# Interface edits in a minibinder against a HAD family phosphatase

The target was a HAD family phosphatase from Cystobacterineae.

Target sequence: MPGVLDALILDLGNVLAFHDNALLFRALGECFDRPPERFQAELEKDLWDRVNLGELPGDALRVELNRQLGTAVSRADFEAAWSCHFTVHHEMVAVVDRLVGRLPLVLLSNTHDLHVAALRPRLPVLQRFDALVLSCEVRLKKPDPRIYREAVARSGAAPGRCAFFDDVETYARAATAQGLHGRVFTTAAAFVRDLEALGVAA

Starting minibinder: DDDDDDDSPESRAERREKREIRIQKIQYMLADLQEEMAEEESEDDDSSESRRARRRKRKRPLPAIKQLQQQLAALQ

Backbone model:
């Protein structure tokens, strides 16, 4: 049906930039001279939530980790380790470049401000997005219904006129529960096919 | 991630698709890191400062490449 969408809402991780948590845990382990499993356990227990909800913004994360571990890791070494695990998804960037200016684009990401800062120079297309809804800034995270409502508000469109793409199925389903066209992201080719089915030529 | 509560053809196809997507992601990340290393090796710069910087930068991707290669091998 032509004209189904008035806005597109996209995840960052594993959509525009691939990431691998095992690489992160190894890098943090080398950085702090601790086993990678220590960081896996800590991040999975509650540290991801604190980071994603804006409780440890910027350099506060490094300071807190140094305090907990009795270490003195520098800002430069920490930032290199913390953001080491990203790879730009160039095919998807090319698709998004073709969409800029054709409909509102909103980023919706569970993320840390240091990760976004590290990725901005590598993903200049983010400056062309109409809004970036970052969990660490709004202090809400997927799949909380409120973060989807924030992204819809920033888009200027009605929920039923928004598509949301995320590689995590539970997050896509949560968007559908809020009245969006929630879709699971897999590949750039599948994304283009899903957009065409929703009336957007990409 | 191979939870077989449902052994239908659709569930097996879904698991194969997820594995293939993971393989493609890892291959993509490897290509990016390997290209980064190759670019650093081909840079022409005579200064000792640049040589030290290149060595430090070159060392950074090696552990990630090895870990991703191990992950890829486990999936294939």

All structures were computed rather than measured, as was every verdict on whether an edit strengthened, weakened or maintained binding.

## K25L and M29Y

In the binder's first helix, Lys25 hydrogen-bonded to target Asn14 and the His19 backbone and leaned on Phe18, while Met29 lay across target Phe18, His19, Asp20 and Thr87. The calculation strongly disfavored the mutant, which had no reliable binding pose. Leucine cannot make lysine's hydrogen bonds, and tyrosine may have fitted poorly where flexible methionine lay.

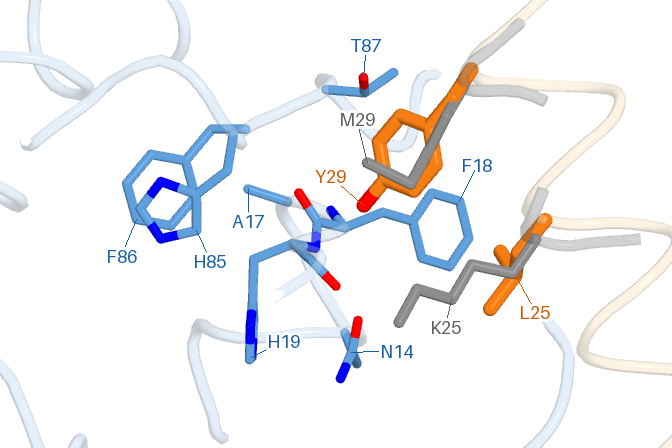
K25L and M29Y overlaid on the parent's pose near Asn14, Phe18 and Thr87, with old side chains gray, new ones orange and target residues blue. Each close-up shows one of several predicted models, with close polar atoms joined by dashes; the description keeps to bonds found in a majority of the models.

## A64R and L68W

Ala64 and Leu68, in the binder's second helix, both rested against target Leu23. This mutant came out far behind in the prediction and could not be placed with confidence. Two much larger side chains probably crowded that leucine.

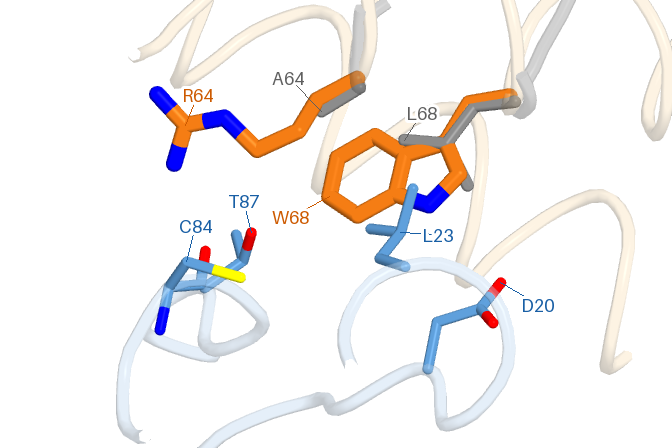
A64R and L68W overlaid on the parent's pose near target Leu23 and Cys84.

## Q67H

Binder Gln67 touched target Ala22, Leu23 and Arg26, hydrogen-bonding to the Ala22 backbone and to Arg26. Histidine was disfavored by the calculation, and the pose became uncertain. A ring likely could not reproduce the reach and bonding geometry of glutamine's amide.

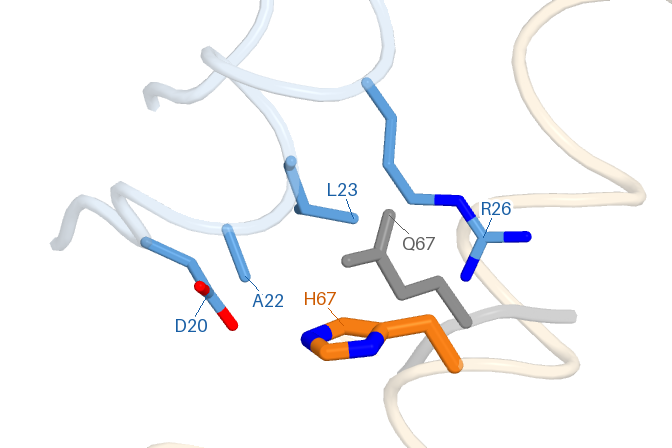
Q67H beside target Ala22, Leu23 and Arg26.

## K25M and Q71N

Binder Lys25 bonded to target Asn14 and His19, and binder Gln71 to target Asp20. The prediction put the mutant far behind, without a dependable pose. Methionine lacks lysine's charged tip and asparagine is shorter than glutamine, so either edit could have broken a polar link.

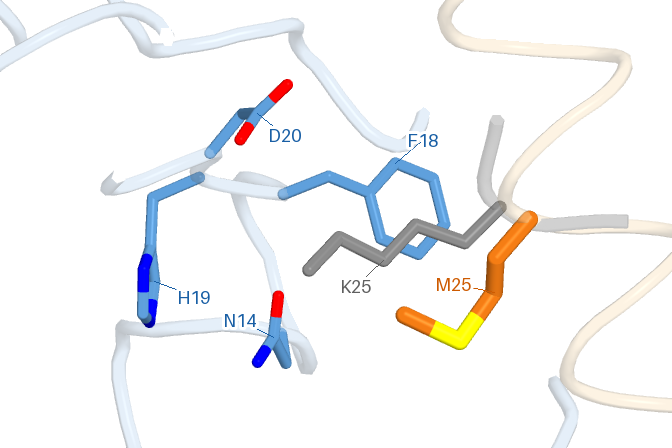
K25M near target Asn14, Phe18 and His19.

## D32Y and L68Y

Binder Asp32 sat against target Thr87, and binder Leu68 against target Leu23. The paired tyrosines were heavily disfavored by the calculation. No trustworthy pose emerged, perhaps because one or both rings were too bulky.

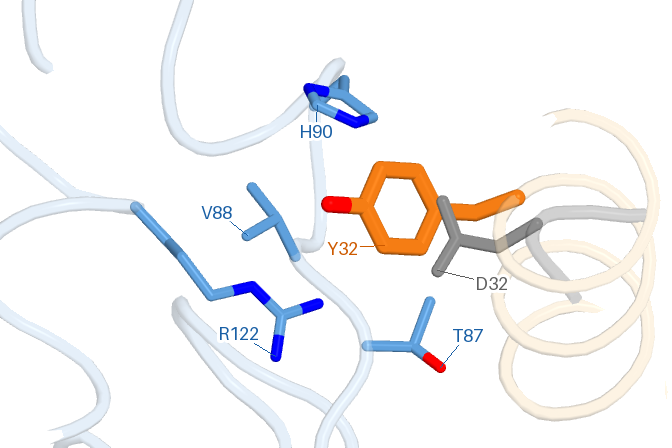
D32Y overlaid on the parent's pose near target Thr87, His90 and Arg122.

## Y28F and L68H

Binder Tyr28 touched target Phe18, Thr87 and His89 and hydrogen-bonded to the His90 backbone; binder Leu68 met target Leu23. The mutant fell far behind in the prediction, its placement unresolved. Removing the tyrosine hydroxyl or putting a polar ring against Leu23 could each have been responsible.

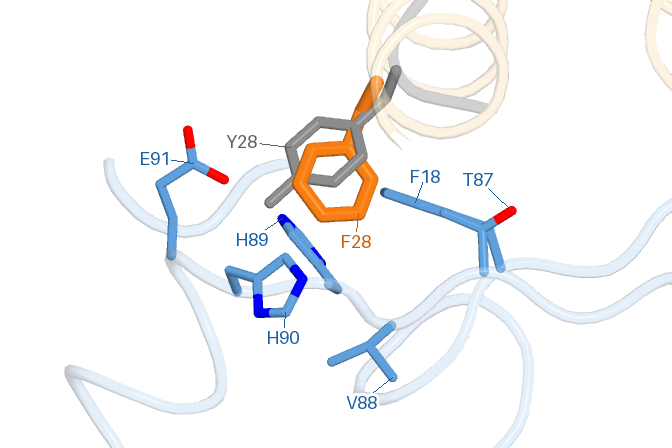
Y28F overlaid on the parent's pose near target Phe18, Thr87 and His90.

## P63A and A64N

In the second helix, Pro63 only grazed target Arg26, and Ala64 touched target Leu23. The calculation favored this mutant, and it became the parent. Ala63 and Asn64 kept much the same contacts, but binder Arg60 now reached target Ala27, Ala81 and Cys84. Removing proline may have let the helix settle closer, although neither edit was tried alone.

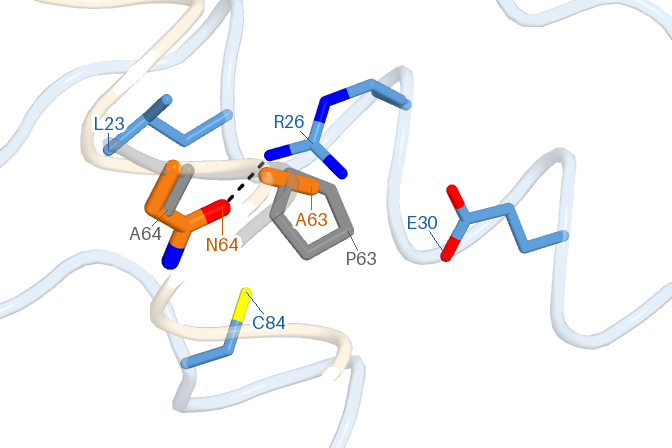
P63A and A64N near target Leu23, Arg26 and Cys84.

## Y28F and L68F

In the new parent, Tyr28 kept its packing and bonded to the backbone of target His90 and Glu91, while Leu68 still met target Leu23. The double phenylalanine mutant was strongly disfavored by the calculation and lacked a credible pose. The ring at position 68 was nonpolar this time, leaving its shape or the missing hydroxyl at 28 as plausible causes.

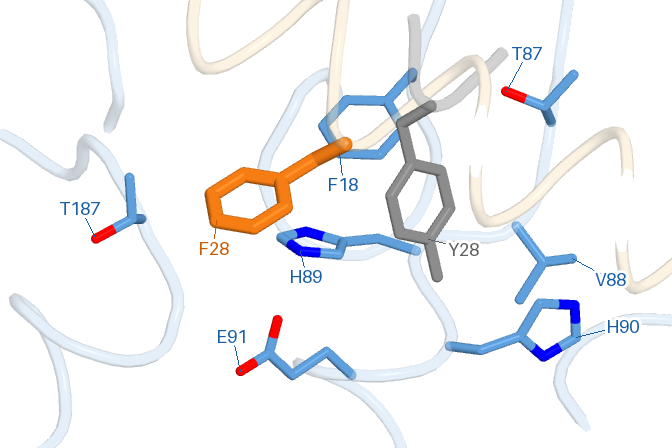
Y28F near target Phe18, His90 and Glu91.

## I21V and A63F

Binder Ile21 contacted target Thr186, and binder Ala63 brushed target Arg26. The mutant came out behind in the prediction. Val21 still touched Thr186, but Phe63 found no lasting partner, and binder Glu14 lay close to target Glu169. An unused ring and repulsion between the acids may both have contributed.

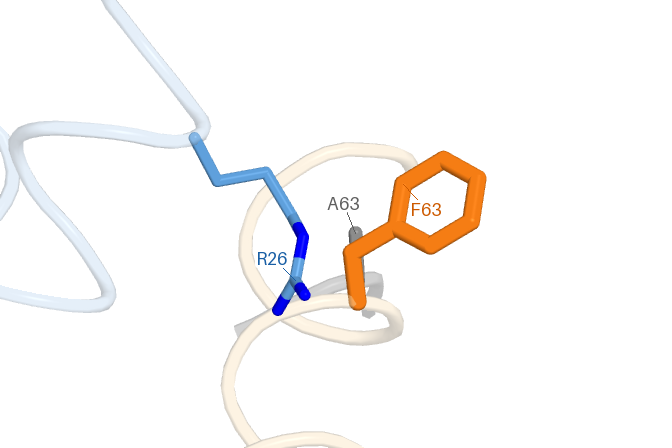
A63F beside target Arg26.

## Y28F and L68V

Binder Tyr28 again began against target Phe18, Thr87 and His89, bonded to the neighboring backbone, with binder Leu68 on target Leu23. By a wide margin the calculation disfavored the mutant, whose pose was unreliable. Valine may have been too short to reach Leu23, but Y28F always accompanied an edit at 68, so their effects could not be separated.

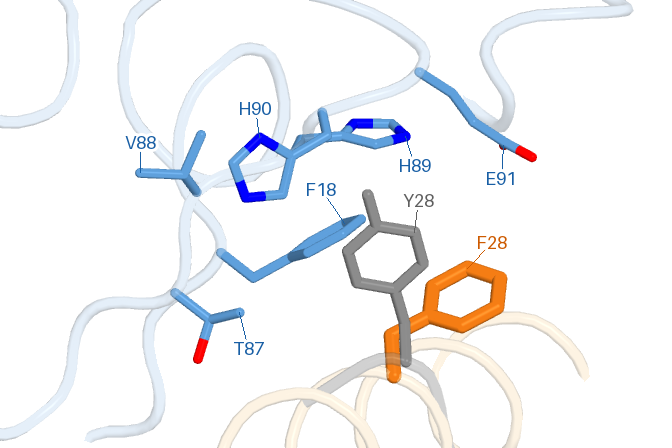
Y28F overlaid on the parent's pose near target Phe18, His89 and Glu91.

## R60L

Arg60, in the binder's second helix, lay against target Ala27, Ala81 and Cys84. Leucine came out ahead in the prediction and was carried forward. It touched Ala27 and Ala80, and binder Asn64 gained a hydrogen bond to the Cys84 backbone, although Tyr28 lost its bond to target Glu91 and Gln67 its packing against target Ala22. This nonpolar patch probably suited a compact hydrocarbon better than a long, charged side chain.

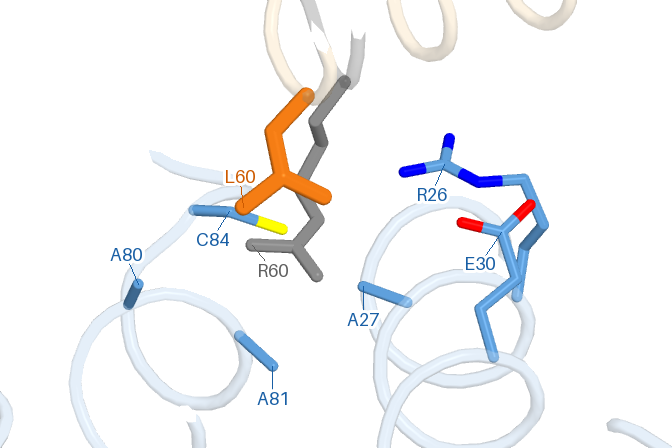
R60L near target Ala27, Ala80, Ala81 and Cys84.

## Y28L and N64Q

Binder Tyr28 touched target Phe18, Thr87 and His89 and bonded to His90. Binder Asn64 touched target Leu23 and bonded to Arg26 and the Cys84 backbone. The calculation disfavored the mutant. Leu28 retained only Phe18, while Gln64 kept Leu23 and Cys84 but lost the bond to Arg26, as did binder Gln67. The longer amide may have disturbed this network, though the reduced packing at 28 could also have mattered.

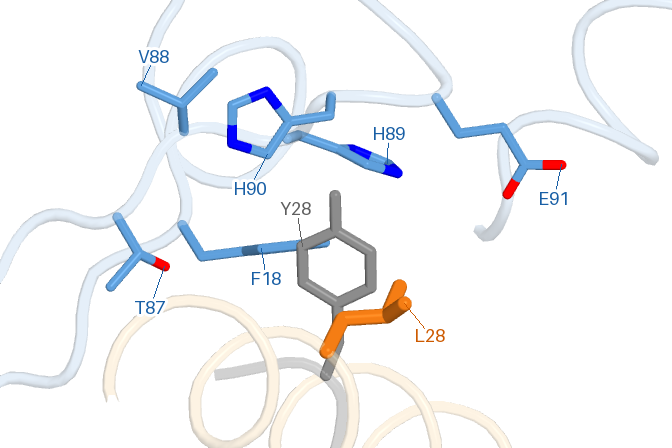
Y28L near target Phe18, Thr87 and His90.

## K25R

Binder Lys25 still bonded to target Asn14 and the His19 backbone and leaned on Phe18. Arginine came out about level in the prediction, so the parent was kept. Arg25 rested on Asn14 and Phe18 without those hydrogen bonds, and binder Met29 lost touch with His19. The bonds were apparently dispensable when another long, positive side chain filled the site.

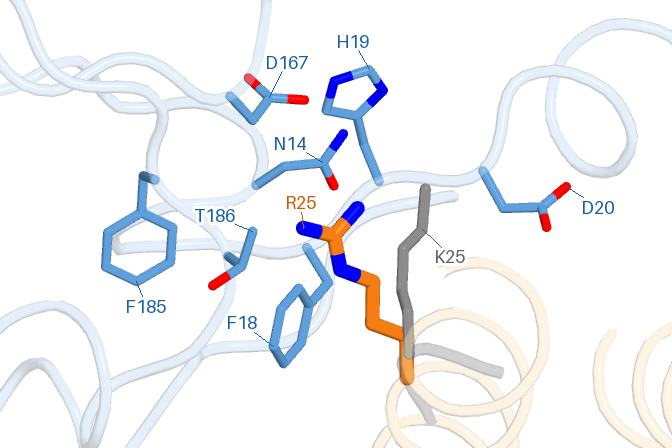
K25R near target Asn14, Phe18 and His19.

## L33I and N64R

Leu33, in the binder's first helix, had no persistent partner, whereas Asn64 engaged target Leu23, Arg26 and Cys84. The mutant finished far behind in the prediction, with no convincing pose. As with A64R, arginine may have crowded the site or repelled target Arg26, but both mutants carried a second edit.

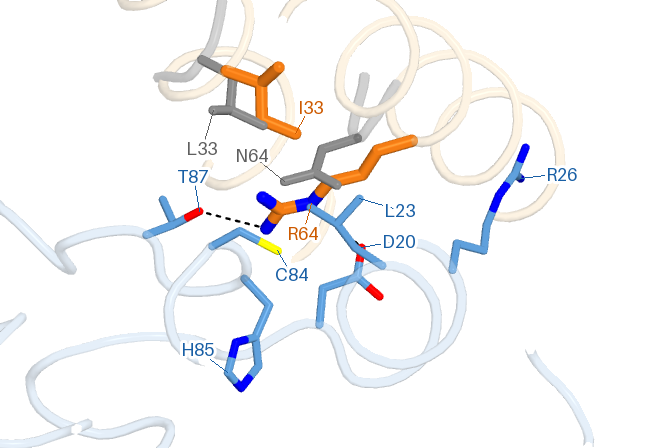
L33I and N64R near target Leu23, Arg26 and Cys84.

## L33Y and P61H

Neither Leu33 nor Pro61 of the binder touched the target consistently. The mutant was favored by the calculation and replaced the parent. Tyr33 reached target Leu23 and Thr87 and hydrogen-bonded to the Cys84 backbone, while His61 stayed out of contact. Binder Asp32 gained a bond to the target Val88 backbone and binder Arg56 met target Ala76 and Ala80, although Tyr28 left target His89. Tyrosine probably bridged a gap that leucine could not, but losing another proline may also have helped.

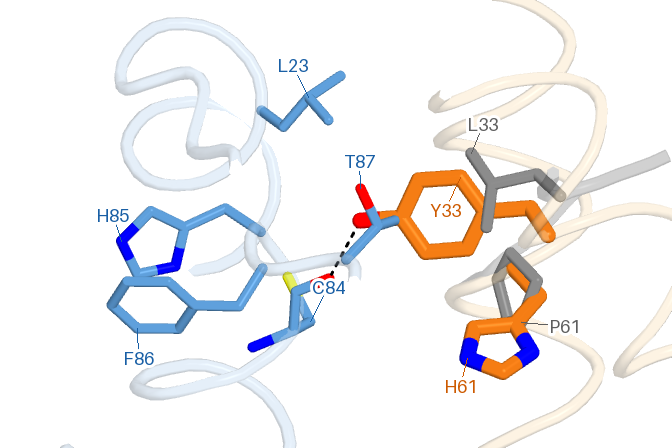
L33Y and P61H, with target Leu23, Cys84 and Thr87.

## Y28L and R56Y

Binder Tyr28 now touched target Phe18 and bonded to Glu91. Binder Arg56 lay on target Ala76 and Ala80 and formed a salt bridge with Asp77. The calculation neither favored nor disfavored the mutant, and the parent stayed. Leu28 kept Phe18, and Tyr56 lay against Asp77 and Ala80. New salt bridges, from binder Arg52 to target Asp77 and binder Asp32 to target Arg122, may have offset the lost bonds.

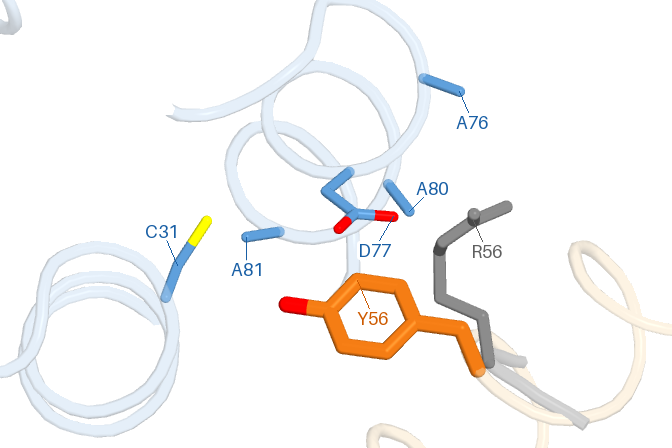
R56Y near target Ala76, Asp77 and Ala80.

## The resulting design

The best design carried L33Y, R60L, P61H, P63A and A64N. It came out far ahead of the starting minibinder in the prediction, with a confidently modelled interface.

Final sequence: DDDDDDDSPESRAERREKREIRIQKIQYMLADYQEEMAEEESEDDDSSESRRARRRKRKLHLANIKQLQQQLAALQ

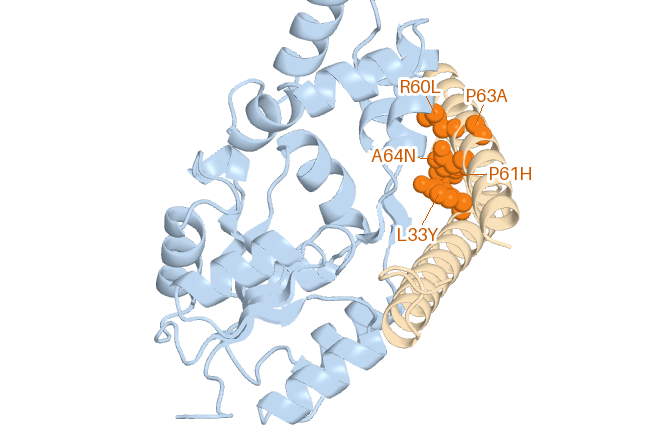
The final complex, with the target pale blue, the binder pale orange and side chains that differ from the start as orange spheres.

## What the predictions favored

On the binder's first helix, the predictions favored a long, positive side chain at 25 and flexible Met29, both against target Phe18, with Tyr33 spanning target Leu23, Thr87 and the Cys84 backbone. Tyr28 also covered Phe18, though leucine was tolerated there alongside R56Y. Ile21 touched target Thr186, Asp32 bonded to target Val88 and His90, and Glu36 paired with target Arg122.

On the second helix, they favored nonpolar Leu60 against the target's Ala80 and Cys84, small Ala63, and amides at 64, 67 and 71 for hydrogen bonds to target Arg26, Asp20 and nearby backbone. Leu68 covered target Leu23, and Arg56 offered a positive charge to target Asp77.

The predictions argued against histidine at 67 and, less directly, against prolines at 61 and 63, phenylalanine at 63, arginine at 64, an uncharged residue at 25 and any tested replacement of Leu68. Those latter edits all came in pairs, so their individual effects remained inferences.